Editing a nanobody against an EDRF1 TPR repeat region

The target is the EDRF1 TPR repeats region domain-containing protein from Rotaria socialis, and the sequence shown may be just one domain of it. The binder is a nanobody (VHH) of 116 residues. All structures and binding outcomes here come from prediction, and none has been measured.

Target sequence: MGAYWMNKCAQAAKNFDHEAAKEVKDQFRKSFESFDAGIQAFEKINDKSNIALLHSKLGRLMSYYAQFYAPVVNGVRQEFYQQKRQSYQKAFDYFHRGLKLIENRPDLSDIYRTLSWELSNTYFTMATSLQDYAPLITMSQDDIEKEIIDCMTRALKHLDIELNTPSSHRYTLAKYRAATIHHRLASLLHNPP

Starting nanobody sequence: QVQLVESGGGLVQPGGRLRLSCAASGFTFLRARMQWYRQSPGTERELVAAIDSTFNDIDYGDSVKGRFTISRDNAKTTVYLEMNSLKPEDTATYYCSARAAGKRYWGRGTQVTVSS

A model of the two together, with the target as the first chain:
């Protein structure tokens, strides 16, 4: 499940090959079925560790699917944006279910931090997607900006665990990401004359 | 235990319409891909329509696009196939199918006959 999927999806969704778009959708469905089957199997033995990790994978899958909705249609409709938003919301739901499942398991803190990192990264991805496609979205610019600020704020909130763990392998990346978010928030809040 | 029970088939004139229903149980309906297939004697089963709530995705076979509509009622765990502008070549046994957790399940089928 890599970046080349997103590139194939964007090309197939627009103007060159409906069969390629169909193949990419089939791959998303197969991935979902595999992870869902894994969750059902681990639920039977109450393996919360693996259930939480599979929720992280489902969250990433839905984030990649949200990015599949590249705005190439003449005059981006609000309906198109709403489908992208719906996929991101499903990603957040999967991450939160994983976090809630293990919130009372301090022995699984590494998994908890991984889920928080994935959740933060997904909010950041959604915010950058909104910035990249803002000219093609039929929402008011004020509403788009408010949603970007909200996503960036939530991304920063979920970085707190890593930012307070200097020994984490993600610590340097978390600091870089937080700096990036602060820079973009400053840029958004400063409307130069 | 998975059950898929089709209903609503019958005899109809060309240009007519029918509505098929498939009542589903024994699996997580919201996470399943629900499908309609059809088969005429001497042919392979072919996909008619599919609906998937996880990816908000609906697919139709080329021969039925614009004439058939698939929908679902999550509260009743039922999937529907609205068939309009029926043609004699739509005559077939229509099967409800579910794909869930890596397995495929089939209903018993319902006969649709479009007499010329």

Residues are numbered sequentially along each chain, without an antibody numbering scheme.

The starting design sits against a helical face of the target. In CDR2, the binder's Phe55 lies among target residues Phe28, Arg29, Phe32, Met62 and Tyr65, while its neighbour Thr54 touches Phe32 and Met62. The backbone of this loop hydrogen bonds to the target's Lys90 and Tyr65, and the binder's Asn56 hydrogen bonds to Gln86. Its Asp57 forms salt bridges with the target's Lys25 and Arg29, and its Asp59 also pairs with Arg29.

In CDR1, the binder's Arg31 rests on target Phe32 and pairs with Asp36, while its Arg33 lies against the like-charged target Arg29. In CDR3, the binder's Arg99 pairs with target Glu33.

Each step edits the best design so far, called the template, and is compared with it. Edits always name binder residues.

Step 1. Arg31Asn has a large predicted effect on target engagement, improving it over the starting design. In CDR1, Arg31 lay on the target's Phe32 and formed a salt bridge with Asp36. Asn31 still touches Phe32, and now both rests against Asp36 and hydrogen bonds to it. A short, neutral amide may fit this spot more snugly than a long, flexible arginine, even at the price of a charge pair. The variant becomes the template.

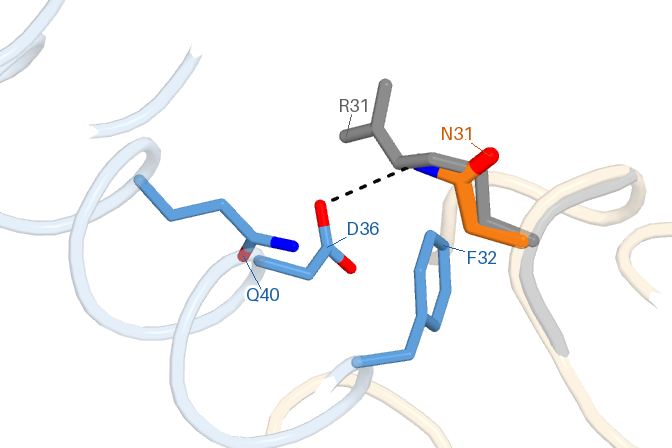
Arg31Asn beside target Phe32, Asp36 and Gln40, with the old side chain in gray, the new one in orange and target residues in blue. These views use one predicted model apiece and draw its polar contacts as dashes; the discussion ignores those that don't recur across predictions.

Step 2. For Phe55Ser, the computed verdict is strongly detrimental. The CDR2 phenylalanine was nestled among the target's Phe28, Phe32, Met62, Tyr65 and Arg29. With serine, the nanobody has no reliably predicted placement, so no new contacts can be described. A small polar side chain probably leaves this largely hydrophobic pocket unfilled. The template keeps Phe55.

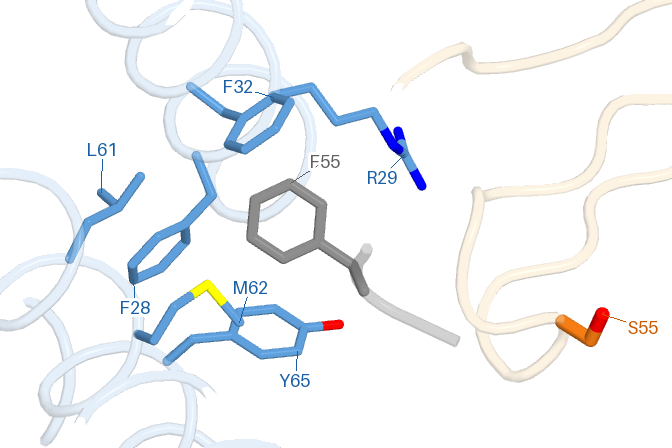
Phe55Ser laid onto the template's pose, with target Phe28, Arg29, Phe32, Leu61, Met62 and Tyr65.

Step 3. After Asn56Leu/Ala101Leu, predicted binding is on par with that of the template. In CDR2, Leu56 trades a hydrogen bond to the target's Gln86 for packing against Gln83, Gln86 and Lys90. In CDR3, Ala101 touched target Ala37, and Leu101 also reaches Asp36 and Gln40. Elsewhere, small changes include the binder's Thr54 losing touch with Met62. The added contact is mostly with polar residues, which may offer leucine little reward. Neither edit is kept.

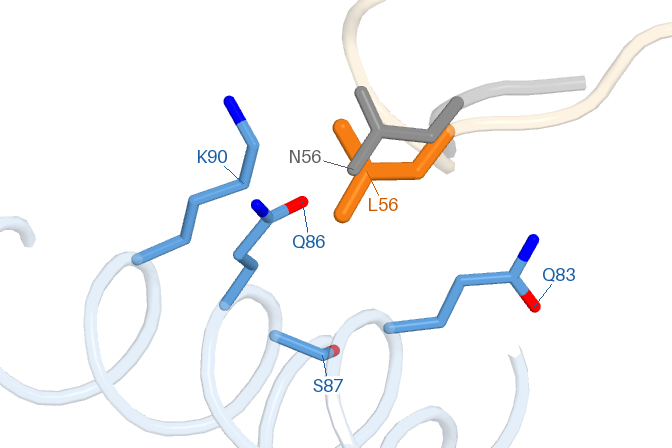
Asn56Leu with target Gln83, Gln86, Ser87 and Lys90.

Step 4. Swapping in Asp52Asn/Asp57Ile is expected to leave the nanobody a far weaker binder. In the template, both CDR2 aspartates form salt bridges with the target's Arg29, and Asp57 also pairs with Lys25. The variant cannot be placed on the target with confidence. Removing both negative charges from beside this basic patch is a plausible cause, although the share of each edit is unknown. Both aspartates stay.

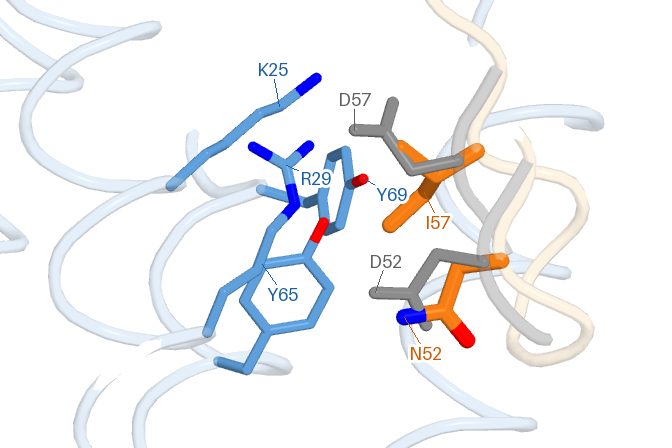
Asp52Asn/Asp57Ile laid onto the template's pose, with target Lys25, Arg29, Tyr65 and Tyr69.

Step 5. The modelled effect of Thr54Val on engagement is a clear improvement over the template. Like threonine, valine at this CDR2 position touches the target's Phe32 and Met62 and makes a backbone hydrogen bond to Lys90. The two are nearly the same shape, but valine has a methyl in place of the hydroxyl, which likely suits these nonpolar neighbours better. Around target Arg29, the binder's Asn31 gains a backbone hydrogen bond, Arg33's positive charge is no longer close, and Asp57 loses its salt bridge. Asn31 also stops packing against Asp36. Val54 joins Asn31 in the template.

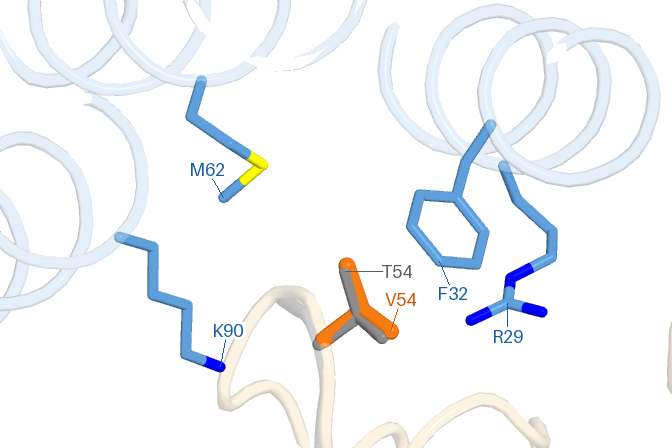
Thr54Val with target Arg29, Phe32, Met62 and Lys90.

Step 6. Arg99Tyr is predicted to be detrimental. In this template, Arg99 of CDR3 forms salt bridges with the target's Asp26 and Glu33, whereas tyrosine only grazes Arg29 and Glu33. The backbone at binder residues Ala101 and Gly102 picks up hydrogen bonds to Glu33, apparently without making up the loss. The bulky ring seems to give up the charge pairs while finding no good partner of its own. The edit is dropped.

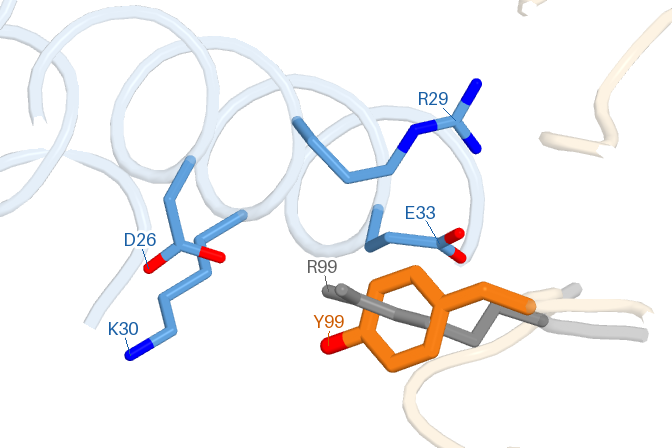
Arg99Tyr with target Asp26, Arg29, Lys30 and Glu33.

Step 7. Predicted binding after Phe55Lys/Asp57Lys is far worse than that of the template. Phe55 filled the hydrophobic pocket, while Asp57 only brushed the target's Lys25 and Tyr65. No dependable binding arrangement emerges for the variant. Losing the ring could be enough, as step 2 shows, and new positive charges near target Lys25 and Arg29 may add repulsion. The template is unchanged.

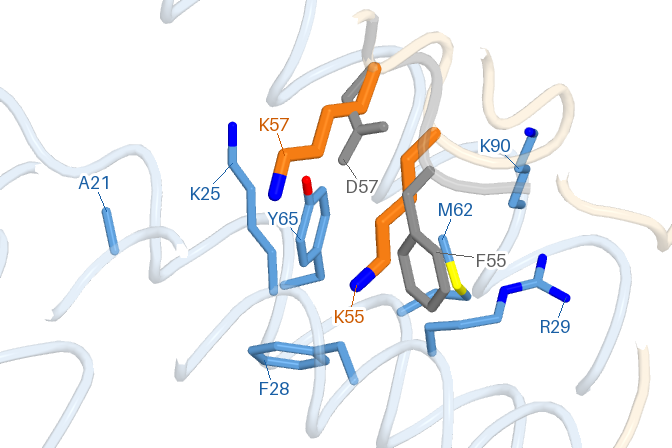
Phe55Lys/Asp57Lys laid onto the template's pose, with target Ala21, Lys25, Phe28, Arg29, Met62, Tyr65 and Lys90.

Step 8. Introducing Asn31Asp gives a much weaker binder in the prediction. Asn31 touched the target's Phe32 and made a backbone hydrogen bond to Arg29. Asp31 keeps Phe32, packs and hydrogen bonds with Tyr94, and forms a salt bridge with Arg97. However, the nanobody shifts, and its Val54 loses the backbone hydrogen bond to Lys90. One reading is that the nearby target Asp36 repels the new negative charge. A new salt bridge is evidently no guarantee of a better design, and Asn31 stays.

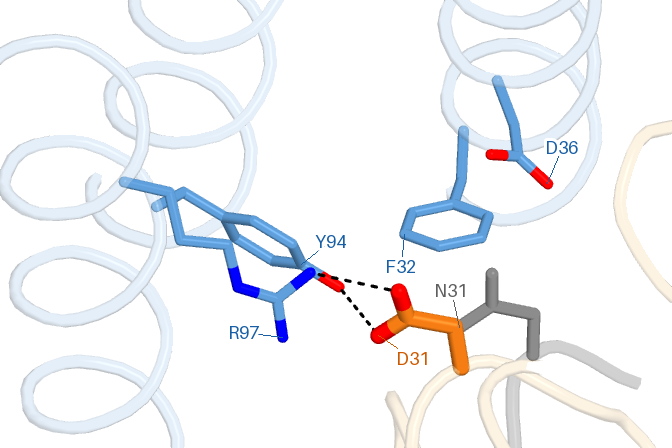
Asn31Asp with target Phe32, Asp36, Tyr94 and Arg97.

Step 9. With Asn56Gln/Asp57Val, computed engagement is reduced relative to the template. In place of asparagine's bond to target Gln86, the longer Gln56 lies against Gln83 and Gln86 and hydrogen bonds to Ser87 and the backbone of Gln83. Val57 rests on Lys25, which aspartate only brushed. Meanwhile, the binder's Ser53 and Val54 lose their backbone hydrogen bonds to Lys90, and Asn31 loses its own to Arg29. The local gains may come at the cost of how the loops are seated, though neither edit can be singled out. Both are discarded.

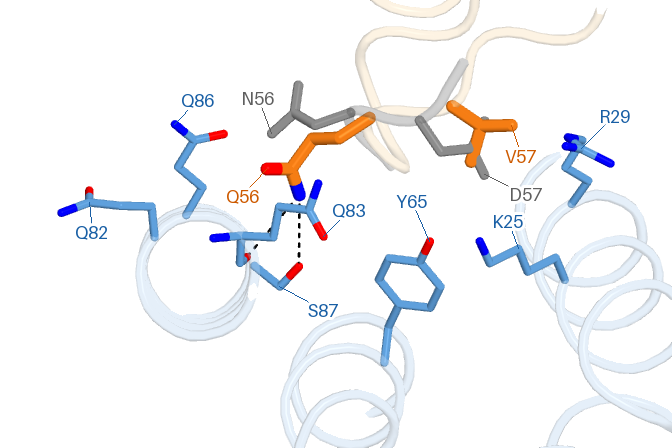
Asn56Gln/Asp57Val with target Lys25, Arg29, Tyr65, Gln82, Gln83, Gln86 and Ser87.

Step 10. The computed verdict on Val54Ile/Arg99Ser is beneficial. Ile54 keeps valine's contacts with the target's Phe32, Met62 and Lys90, and its extra carbon may fill the space more fully. Ser99 replaces arginine's salt bridges to Asp26 and Glu33 with a hydrogen bond to Glu33. The binder also gains backbone hydrogen bonds from Phe55 to target Tyr65 and from Gly102 to Glu33. Unlike tyrosine, serine may be compact enough to bond with Glu33 while the loop settles. The credit cannot be divided between the edits, and both enter the template.

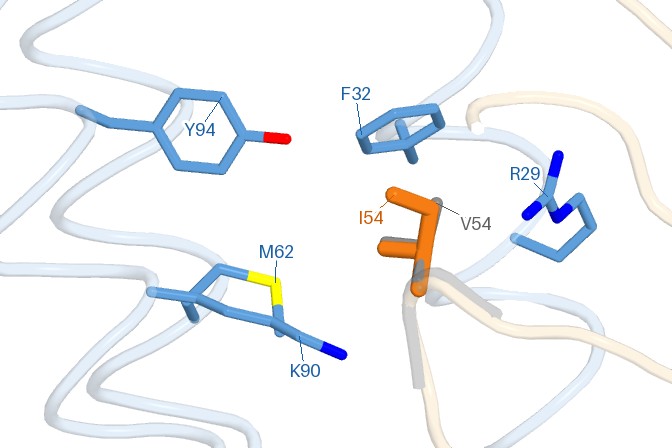
Val54Ile with target Arg29, Phe32, Met62, Lys90 and Tyr94.

Step 11. Binding after Phe55Tyr is predicted to be much worse than that of the template. Tyrosine adds only a hydroxyl to the ring that sat among the target's Phe28, Arg29, Phe32, Met62 and Tyr65, yet the model no longer settles on a position for the nanobody. The pocket probably lacks either the room or a polar partner for that group. Being aromatic is not sufficient here, and Phe55 stays.

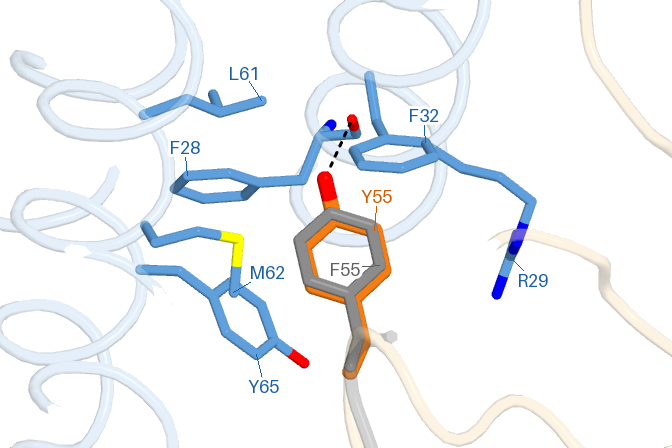
Phe55Tyr with target Phe28, Arg29, Phe32, Leu61, Met62 and Tyr65.

Step 12. Swapping in Arg33Glu/Gly102Leu is expected to leave the nanobody about as good a binder as the template. In CDR1, Glu33 lies against the target's Arg29 as arginine did, with no salt bridge despite the opposite charges. In CDR3, Leu102 keeps glycine's backbone hydrogen bond to target Glu33 and adds packing on that residue, Ser34 and Ala37. The binder's Ser99 loses its hydrogen bond, which may offset the gain. Neither edit is carried forward.

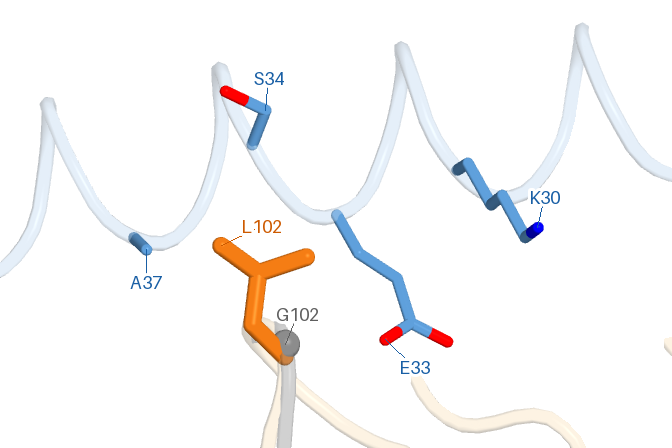
Gly102Leu with target Lys30, Glu33, Ser34 and Ala37.

Step 13. Gly102Leu alone leaves modelled engagement comparable to the template's. Leucine again preserves the backbone bond to target Glu33 and rests on Glu33 and Ser34, and the binder's Ser99 again loses its hydrogen bond. This looks like an even trade. Comparison with step 12 suggests that the charge reversal at binder position 33 also matters little. Gly102 stays.

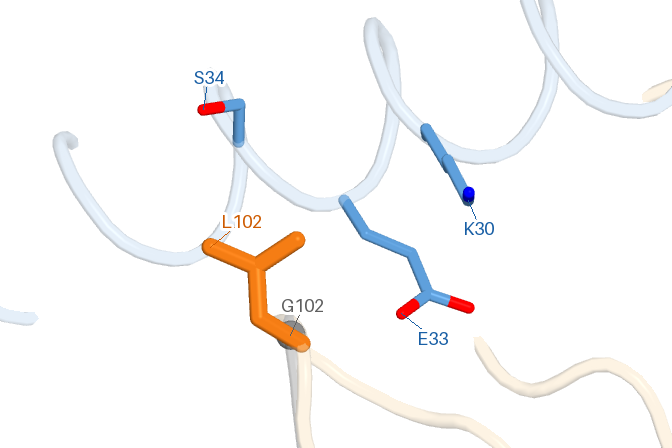
Gly102Leu with target Lys30, Glu33 and Ser34.

Step 14. Ser99His/Gly102Lys comes out as detrimental in the prediction. His99 retains serine's hydrogen bond to the target's Glu33, packs against it, and adds a backbone bond to Arg29. Lys102 retains glycine's backbone bond to Glu33 and leans on it without forming a salt bridge. These contacts do not explain the decline, and the template keeps Ser99 and Gly102.

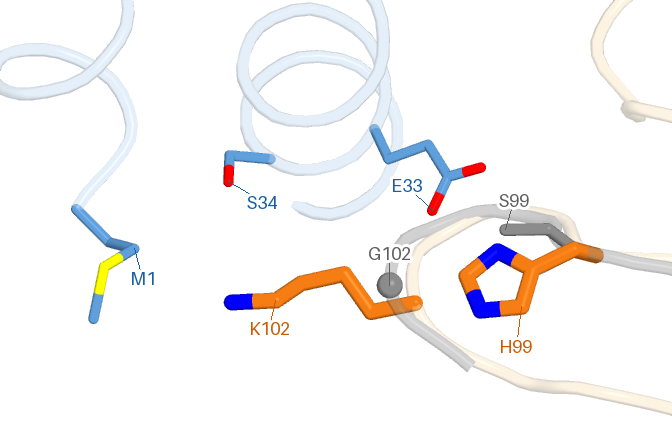
Ser99His/Gly102Lys with target Met1, Glu33 and Ser34.

Step 15. After Arg33Tyr/Phe55Arg, computed binding is far worse than that of the template. The binder's Arg33 lay against target Arg29 and its Phe55 occupied the pocket, but the variant has no trustworthy placement. Arginine would bring a charge into hydrophobic surroundings beside Arg29. Given the earlier changes at position 55, it is the likelier cause, although Tyr33 is not tested alone. Neither edit is kept.

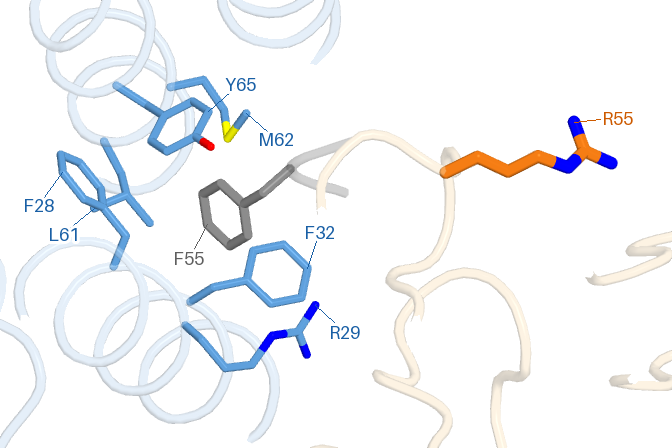
Phe55Arg laid onto the template's pose, with target Phe28, Arg29, Phe32, Leu61, Met62 and Tyr65.

Step 16. Putting in Asn56Ser is predicted to leave the nanobody an equally good binder. Serine keeps asparagine's hydrogen bond to the target's Gln86 and adds one to Lys90. Such bonds at the polar edge of the site probably compete with water and yield little net gain. The template keeps Asn56.

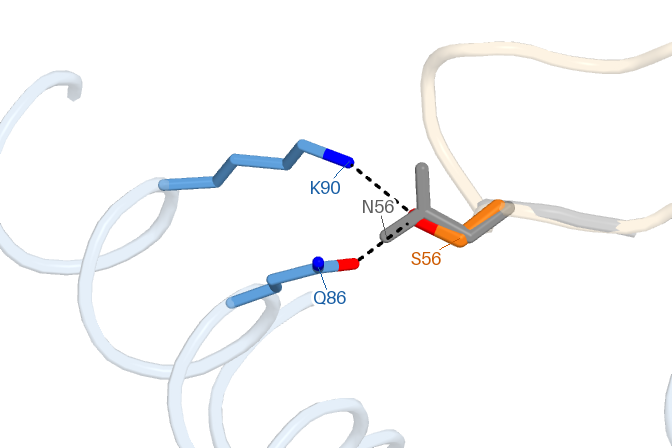
Asn56Ser with target Gln86 and Lys90.

The best design overall is the template from step 10, which carries Arg31Asn/Thr54Ile/Arg99Ser relative to the start. It is predicted to bind far better than the starting nanobody, and its interface is modelled with confidence.

Final nanobody sequence: QVQLVESGGGLVQPGGRLRLSCAASGFTFLNARMQWYRQSPGTERELVAAIDSIFNDIDYGDSVKGRFTISRDNAKTTVYLEMNSLKPEDTATYYCSASAAGKRYWGRGTQVTVSS

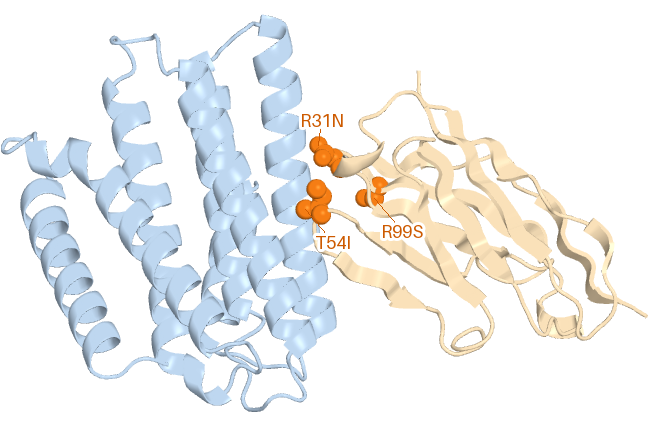
The whole final complex, with the target in pale blue, the binder in pale orange and the side chains that differ from the start as orange spheres.

For this target, the predictions favor a hydrophobic core supplied by CDR2. Phenylalanine at binder position 55 fills the pocket formed by target Phe28, Arg29, Phe32, Met62 and Tyr65, and every variant that replaces it fares far worse, even with tyrosine. Position 54 prefers a branched, nonpolar side chain against Phe32 and Met62: valine improves on threonine, and isoleucine is part of the best design. The loop's backbone hydrogen bonds to target Lys90 appear worth preserving.

Around that core, the predictions favor compact polar residues. At binder position 31, neutral asparagine beside target Phe32 and Asp36 does much better than arginine or aspartate. Serine at 99 suits target Glu33 in the best design, where it accompanies Ile54, while variants with tyrosine or histidine there fall behind. The binder's Asp52 and Asp57 are best left facing target Arg29 and Lys25, although they are only tested alongside other edits.

Binder positions 33, 56, 101 and 102 tolerate some changes, but extra contacts there bring no predicted gain. The main things to avoid are polar or charged groups in the pocket, a negative charge at position 31, and stripping the acidic residues from CDR2.